Mutating a minibinder against Paenibacillaceae matrixin

The target is matrixin from Paenibacillaceae: MMKKKISILLTMFTLFAFLTSTNALAHEMYFTQSGSTITTLPLRWTPKNTTTGRLKVLINKQSLTGSWATYFEDARTAWHSSSVPGEFTTTTTTPVPNTYMVTTTQQYWDAMYPDGPFSETLGVTELYDTNGSAINSYATANASTKQIKGANIYLNPSPSSTTAFTYRFTMSHELGHVLALGHSHLPQYSPANTSTDPSIMSYDYFGLGLSYSPQTHEVNDVKNMYGY

The starting minibinder is: MKTVRITLPPPKKDKSGDEVYGIILFPQNSEDENTAKFPYASFPIYLDELEKNGGEAETESDGRRFRVRLLSDDEAEVEELD

Backbone model:
Amino acid sequence: MMKKKISILLTMFTLFAFLTSTNALAHEMYFTQSGSTITTLPLRWTPKNTTTGRLKVLINKQSLTGSWATYFEDARTAWHSSSVPGEFTTTTTTPVPNTYMVTTTQQYWDAMYPDGPFSETLGVTELYDTNGSAINSYATANASTKQIKGANIYLNPSPSSTTAFTYRFTMSHELGHVLALGHSHLPQYSPANTSTDPSIMSYDYFGLGLSYSPQTHEVNDVKNMYGY
Amino acid sequence: MKTVRITLPPPKKDKSGDEVYGIILFPQNSEDENTAKFPYASFPIYLDELEKNGGEAETESDGRRFRVRLLSDDEAEVEELD
């Protein structure tokens, strides 16, 4: 009886200490939470530049139309020139792209994302594992190889917001999901603090309208996840 | 005729609870310049329409017409119609 009470207290104290830590744990794209227990799936982008060792995101942008086409280059350039150890470049067919911008029809978007946060986020990233299997939920992520070889970014063709910032932020945010970064505003670990730890993976930070560029939060998450 | 084979995604439910495949005609990674120019199309195909019509359904997307024909449980043929 005494040992059970001591064990329960130690477990609660250990979990509390772990939850209050501001350590470098990355916000991962897929997780479950049961009470205080968080279980993440370690999805990892695998393409790399073999010369530099940097993550290689090679994007076909040909389907982009309207404001998506106008502002995509700003978001891509912000990632490419950032301290994130990755290359965000474009191609059409050669070398073969590993990432596709996919402007959907409104009919497709409305059918596939009828409610919830995706209908409000304007973009959705779908990852593909080394077997070519699509990852778009915790269940499909759990069943996957967790080694990611490609991505599609699906875009709402007629988003309710049309500001230049919204297009840039949405595109930049989805490029974070290509690297398997999760939402940093969710309380799975230590949520990003928009005033002292800004993050483009946070919808709270989006609401401030300050920047669409990868922040130190994204740089740290990528370095932690990929061992840079 | 522009015909392509696709792997069917798992179906999803729309707002009304109806089962639907989200079909996207992706650019093909090939020397085909028309694929690279990406006459992209995307549309839903409802499972009840496929069942009614013996594994086929037609739809329109951005003024373009398409026929989807089931080949197996997870594979379909998509044809753009004139």

Every structure and outcome here comes from computed predictions of the interface, and no affinity has been measured.

1. Q: In the starting design, the first template, binder S42 hydrogen-bonds to target T105 through both backbone and side chain and rests against target Y108. Its strand neighbour F43 grazes target T105, Q107 and Y108. What does S42→D/F43→V do? A: The variant is predicted to bind far more weakly, with no reliable placement on the target. Aspartate may disrupt the hydrogen bonds and valine may support the strand less well, but the two effects cannot be separated.

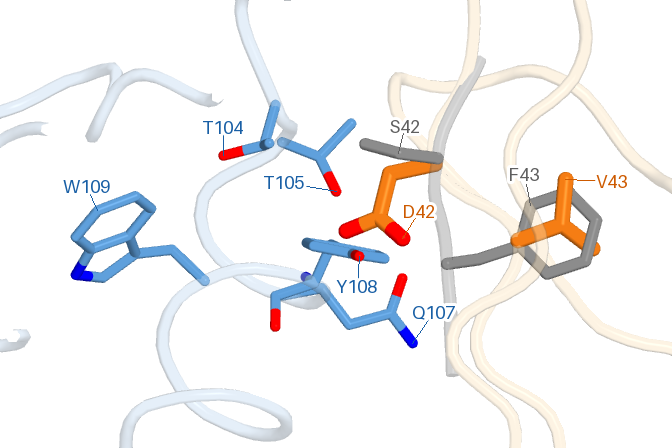
S42→D/F43→V laid onto the template's pose, with old side chains in gray, new ones in orange, and target T104, T105, Q107, Y108 and W109 in blue. In every panel, a dashed line is a polar contact in that particular model; some don't hold up in repeat predictions, and the text doesn't count them.

2. Q: Binder strand residues T59 and E60 each brush target Q107. How does T59→S/E60→A fare? A: It ranks lower than the template, and its docking becomes uncertain. Such light contacts explain little, though serine and alanine may hold the strand's shape less well.

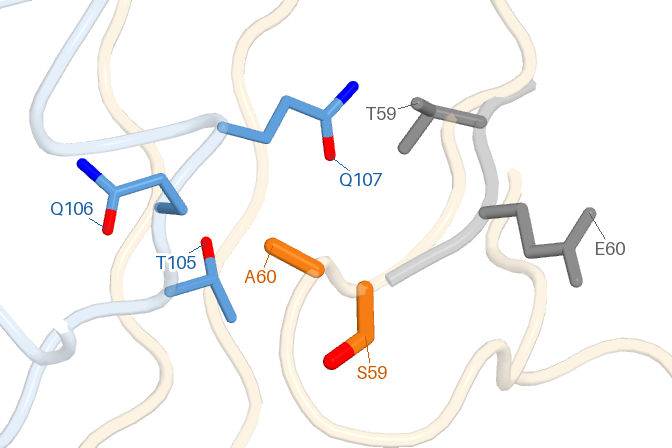
T59→S/E60→A laid onto the template's pose, beside target T105, Q106 and Q107.

3. Q: K12, on a binder strand, lies against target M112. What follows from K12→M? A: Computed binding goes down sharply, and no dependable bound arrangement emerges. Methionine could in principle pack much as lysine's hydrocarbon stem does, so the loss suggests a role for the charged tip that this contact does not reveal.

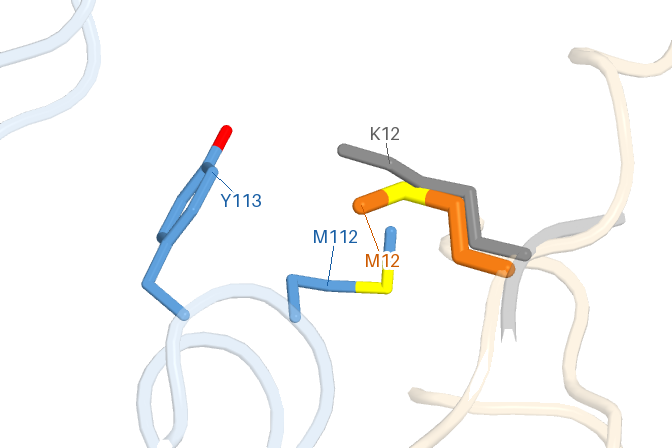
K12→M with target M112 and Y113.

4. Q: Binder loop residue F38 leans on target Q62 and S63. What happens with F38→L? A: The modelled interface deteriorates, leaving the binder's position in doubt. In this template, a flat ring may cover that polar target loop better than a smaller, branched side chain.

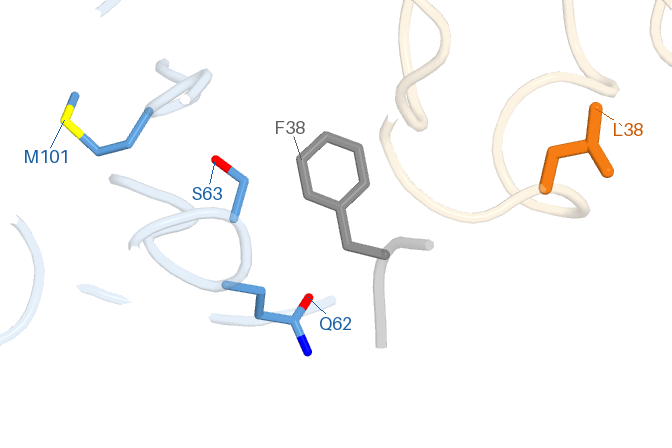
F38→L laid onto the template's pose, near target Q62, S63 and M101.

5. Q: In the binder's loops, K15 packs against target P114 and D115 and forms a salt bridge with the latter, while A36 skims target Q62 and T93. Where does K15→I/A36→D rank? A: It ranks far lower, without a convincing docked structure. Isoleucine cannot form the salt bridge, which is a plausible cause, although the new charge at binder position 36 may also contribute.

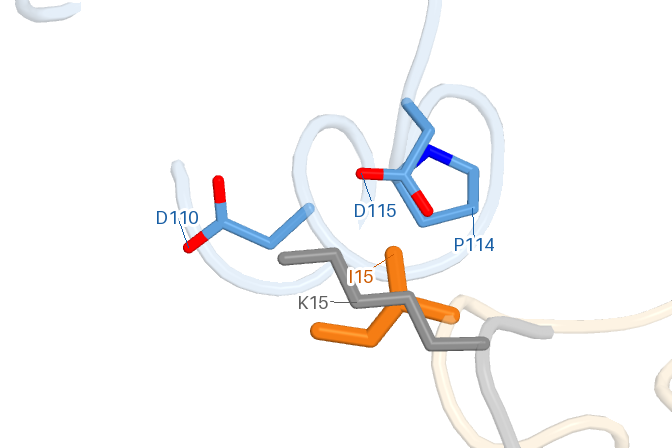
K15→I laid onto the template's pose, with target D110, P114 and D115.

6. Q: G22, on a binder strand, makes only faint contact with target Y108 and M112. What is the effect of G22→S? A: The variant is predicted to bind more weakly and cannot be placed with confidence. Glycine's lack of a side chain probably leaves room for the target helix carrying those residues.

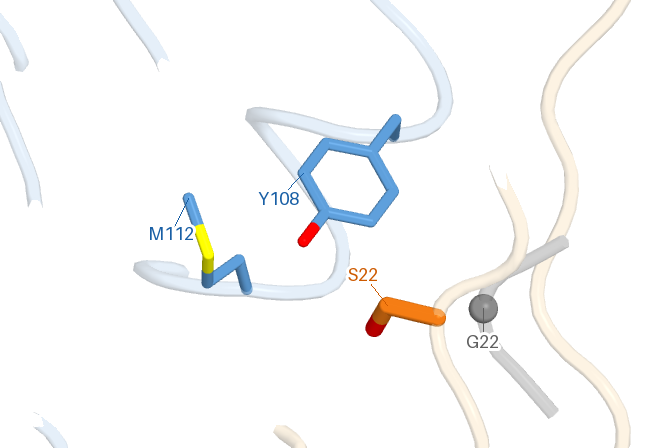
G22→S with target Y108 and M112.

7. Q: Binder loop residues Q28 and Y40 have no consistent contact with the target. What does Q28→G/Y40→P do? A: The modelled interface improves, and this variant becomes the template. The binder shifts, with G28 lightly touching target Y100 and N152, and P40 just reaching target S63. Binder F26 gains packing against target Y100, while binder F38 loses its packing against target Q62 and S63. Flexible glycine and rigid proline may reshape the loop for a better fit, but neither can be credited alone.

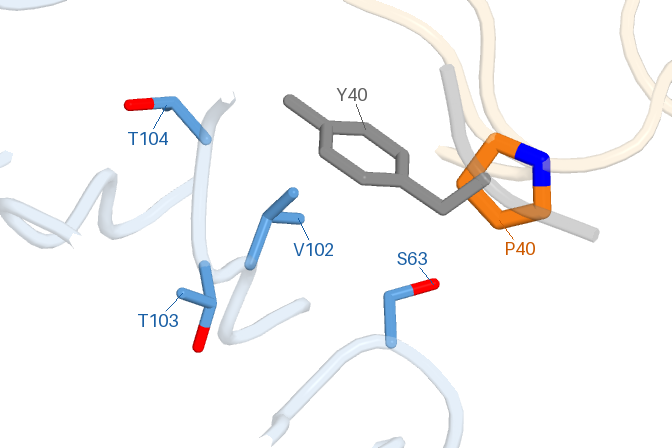
Y40→P with target S63, V102, T103 and T104.

8. Q: On the binder's strands, P44 sits against Q107 and A111 of the target helix, and T59 grazes target Q107. How does P44→N/T59→Q compare with the new template? A: Computed binding goes down steeply, and the complex has no trustworthy arrangement. Polar asparagine may suit the helix surface less well than proline's compact, nonpolar ring, though the second mutation clouds that reading.

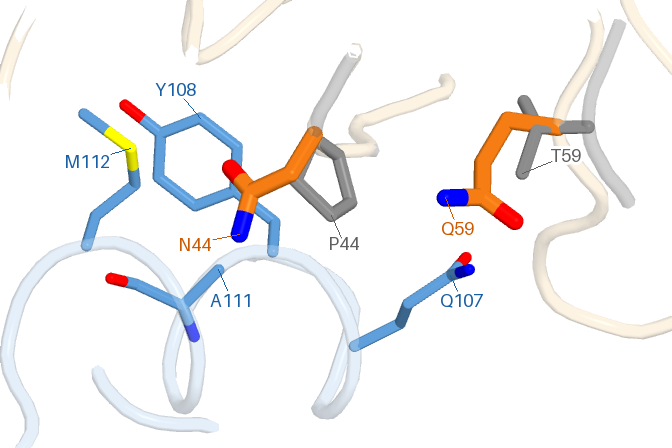
P44→N/T59→Q laid onto the template's pose, beside target Q107, Y108, A111 and M112.

9. Q: Binder G22 lies just within reach of target Y108 and M112, and binder loop residue E31 brushes target K149. What comes of G22→N/E31→L? A: The variant ranks much lower, with its docking unresolved. Crowding at position 22 would agree with the serine result, but losing a negative charge near target K149 could matter too.

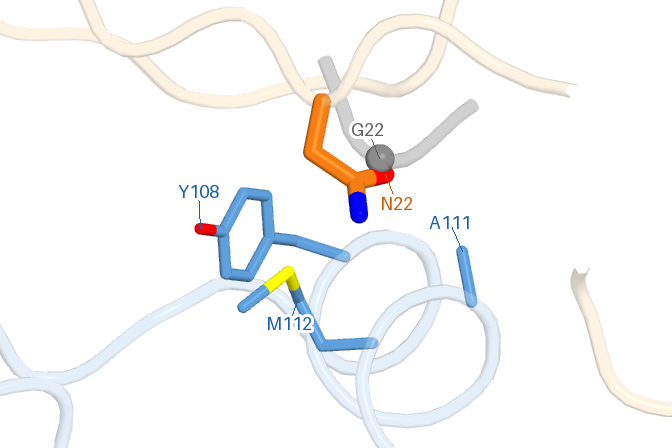
G22→N with target Y108, A111 and M112.

10. Q: Binder G22 still skims target Y108 and M112, and binder E60 now has a backbone hydrogen bond to target Q107. What about G22→V/E60→L? A: The modelled interface deteriorates badly, and no reliable pose is found. Valine may obstruct the target helix, as inferred for serine and asparagine. Leucine could in principle keep a backbone bond, but its share of the loss is unknown.

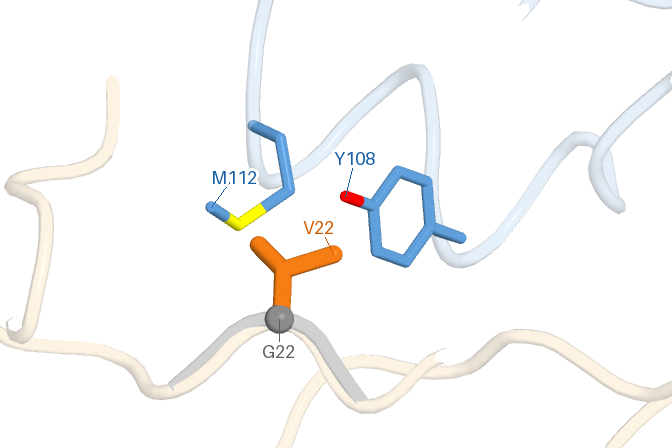
G22→V laid onto the template's pose, with target Y108 and M112.

11. Q: Binder strand residue I24 packs against target Y108 and Y154, while E75, on another binder strand, has no lasting target contact. How does I24→V/E75→K fare? A: It is predicted to bind more tightly, and both mutations enter the template. V24 meets the same two tyrosines, and K75 likewise finds no steady partner. The smaller valine may fit the rings more comfortably, or the charge reversal may act indirectly; the contacts do not settle the matter.

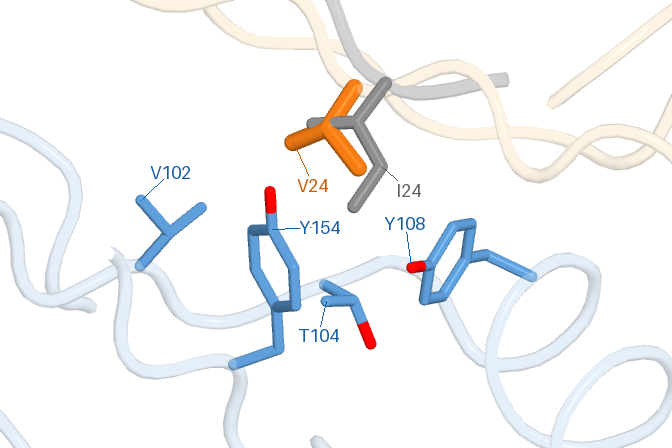
I24→V with target V102, T104, Y108 and Y154.

12. Q: S61, on a binder strand, hydrogen-bonds to target Q107. What does S61→F do? A: Computed binding goes down by a wide margin, and the binder's placement becomes unclear. Phenylalanine removes the hydroxyl and adds a bulky ring, so it probably both breaks the bond and crowds the site.

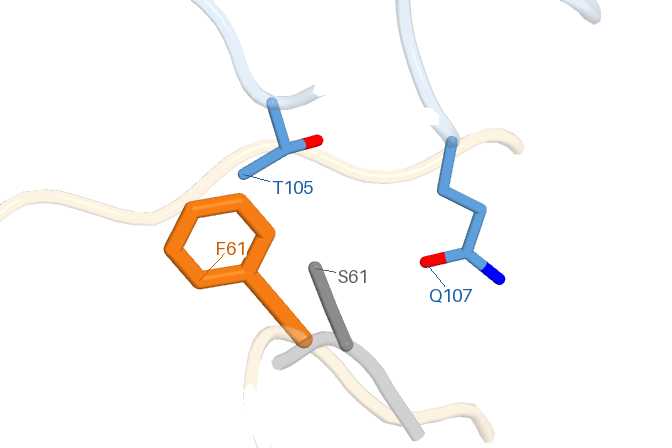
S61→F laid onto the template's pose, near target T105 and Q107.

13. Q: Binder F43 has only glancing contact with target T105, Q107 and Y108. What happens with F43→N alone? A: The variant is predicted to bind much more weakly and lacks a credible docked position. Those faint contacts hardly explain so large a loss. The ring may instead brace the strand carrying binder S42 and P44, which would also fit the earlier variant containing F43→V.

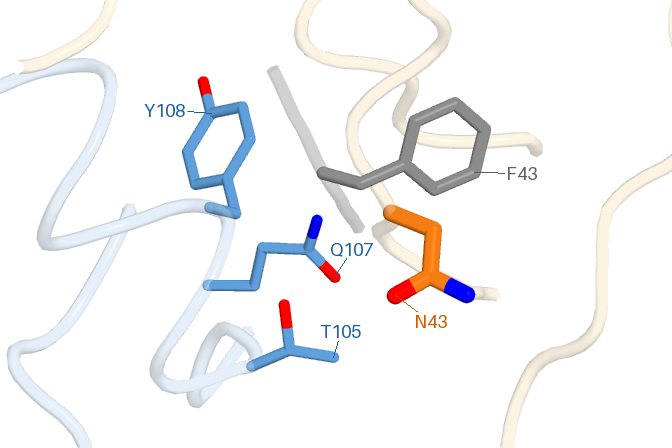
F43→N with target T105, Q107 and Y108.

14. Q: Binder P40 now rests on target S63, and binder S42 packs against target T104 and Y108 while hydrogen-bonding to target T105. Where does P40→L/S42→A rank? A: It ranks far below the template. L40 moves onto target Y100 and V102, and A42 keeps only the packing against target Y108. Binder N29 gains contact with target Y128, while binder F26 loses target V102. The missing bonds to target T105 are a likely cause, consistent with the variant containing S42→D, but leucine may also disturb the loop.

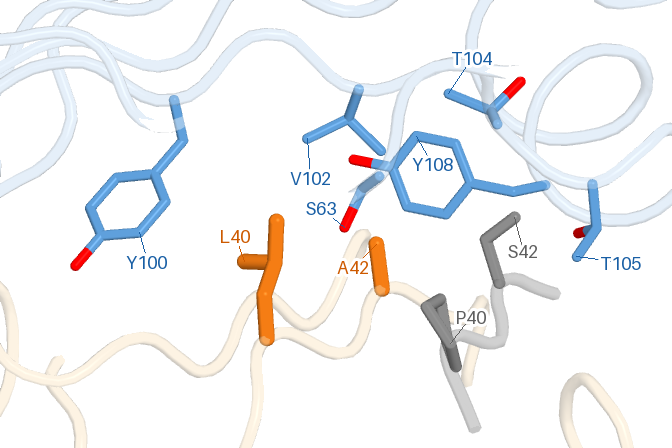
P40→L/S42→A with target S63, Y100, V102, T104, T105 and Y108.

15. Q: K37, in a binder loop, makes no persistent contact with the target. What follows from K37→V? A: Computed binding goes up, and the mutation is kept. V37 has no steady target contact either, but binder P9 gains packing against target A134. The effect is presumably indirect, perhaps through a change in loop shape.

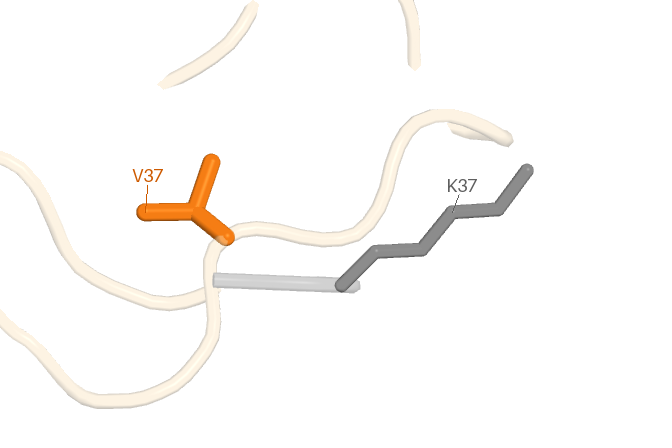
K37→V, with no target residue close enough to be drawn.

The best design overall is variant 15, which carries I24→V/Q28→G/K37→V/Y40→P/E75→K. It ranks far higher than the starting design, and its interface is predicted with confidence.

Its sequence is: MKTVRITLPPPKKDKSGDEVYGIVLFPGNSEDENTAVFPPASFPIYLDELEKNGGEAETESDGRRFRVRLLSDDKAEVEELD

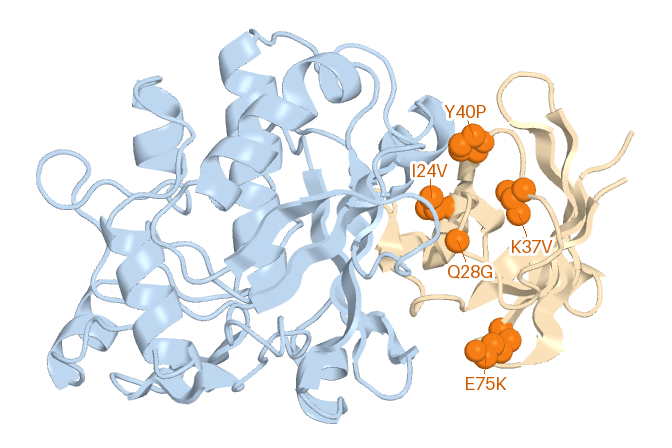
The whole final complex, with the target in pale blue, the binder in pale orange, and side chains that differ from the start as orange spheres.

The predictions favor a binder that fits closely against target T105 and the helix from Q107 to M112. Small hydroxyl side chains suit binder positions 42 and 61, which hydrogen-bond to target T105 and Q107 respectively, with binder E60 adding a backbone bond to the latter. Compact nonpolar binder residues supply the packing: P44 against target Q107 and A111, V20 against target M112, and V24 against target Y108 and Y154.

Around this centre, the favored design has aromatic F26 on target Y100 and V102, P40 on target S63, and P9 on target E126 and A134. It keeps lysines at binder positions 12 and 15, beside target M112 and P114 respectively, along with G22 and F43, which seem to matter more than their light contacts suggest.

The predictions argue against a side chain at binder position 22, a bulky ring at 61, methionine at 12 and loss of the ring at 43. Replacing binder K15, S42, P44, T59 or E60 also looks unfavorable, though that evidence comes only from paired mutations. The computed gains come from variants that keep the central hydrogen-bonding residues and change positions with no steady target contact, in one case alongside a conservative trim at the interface.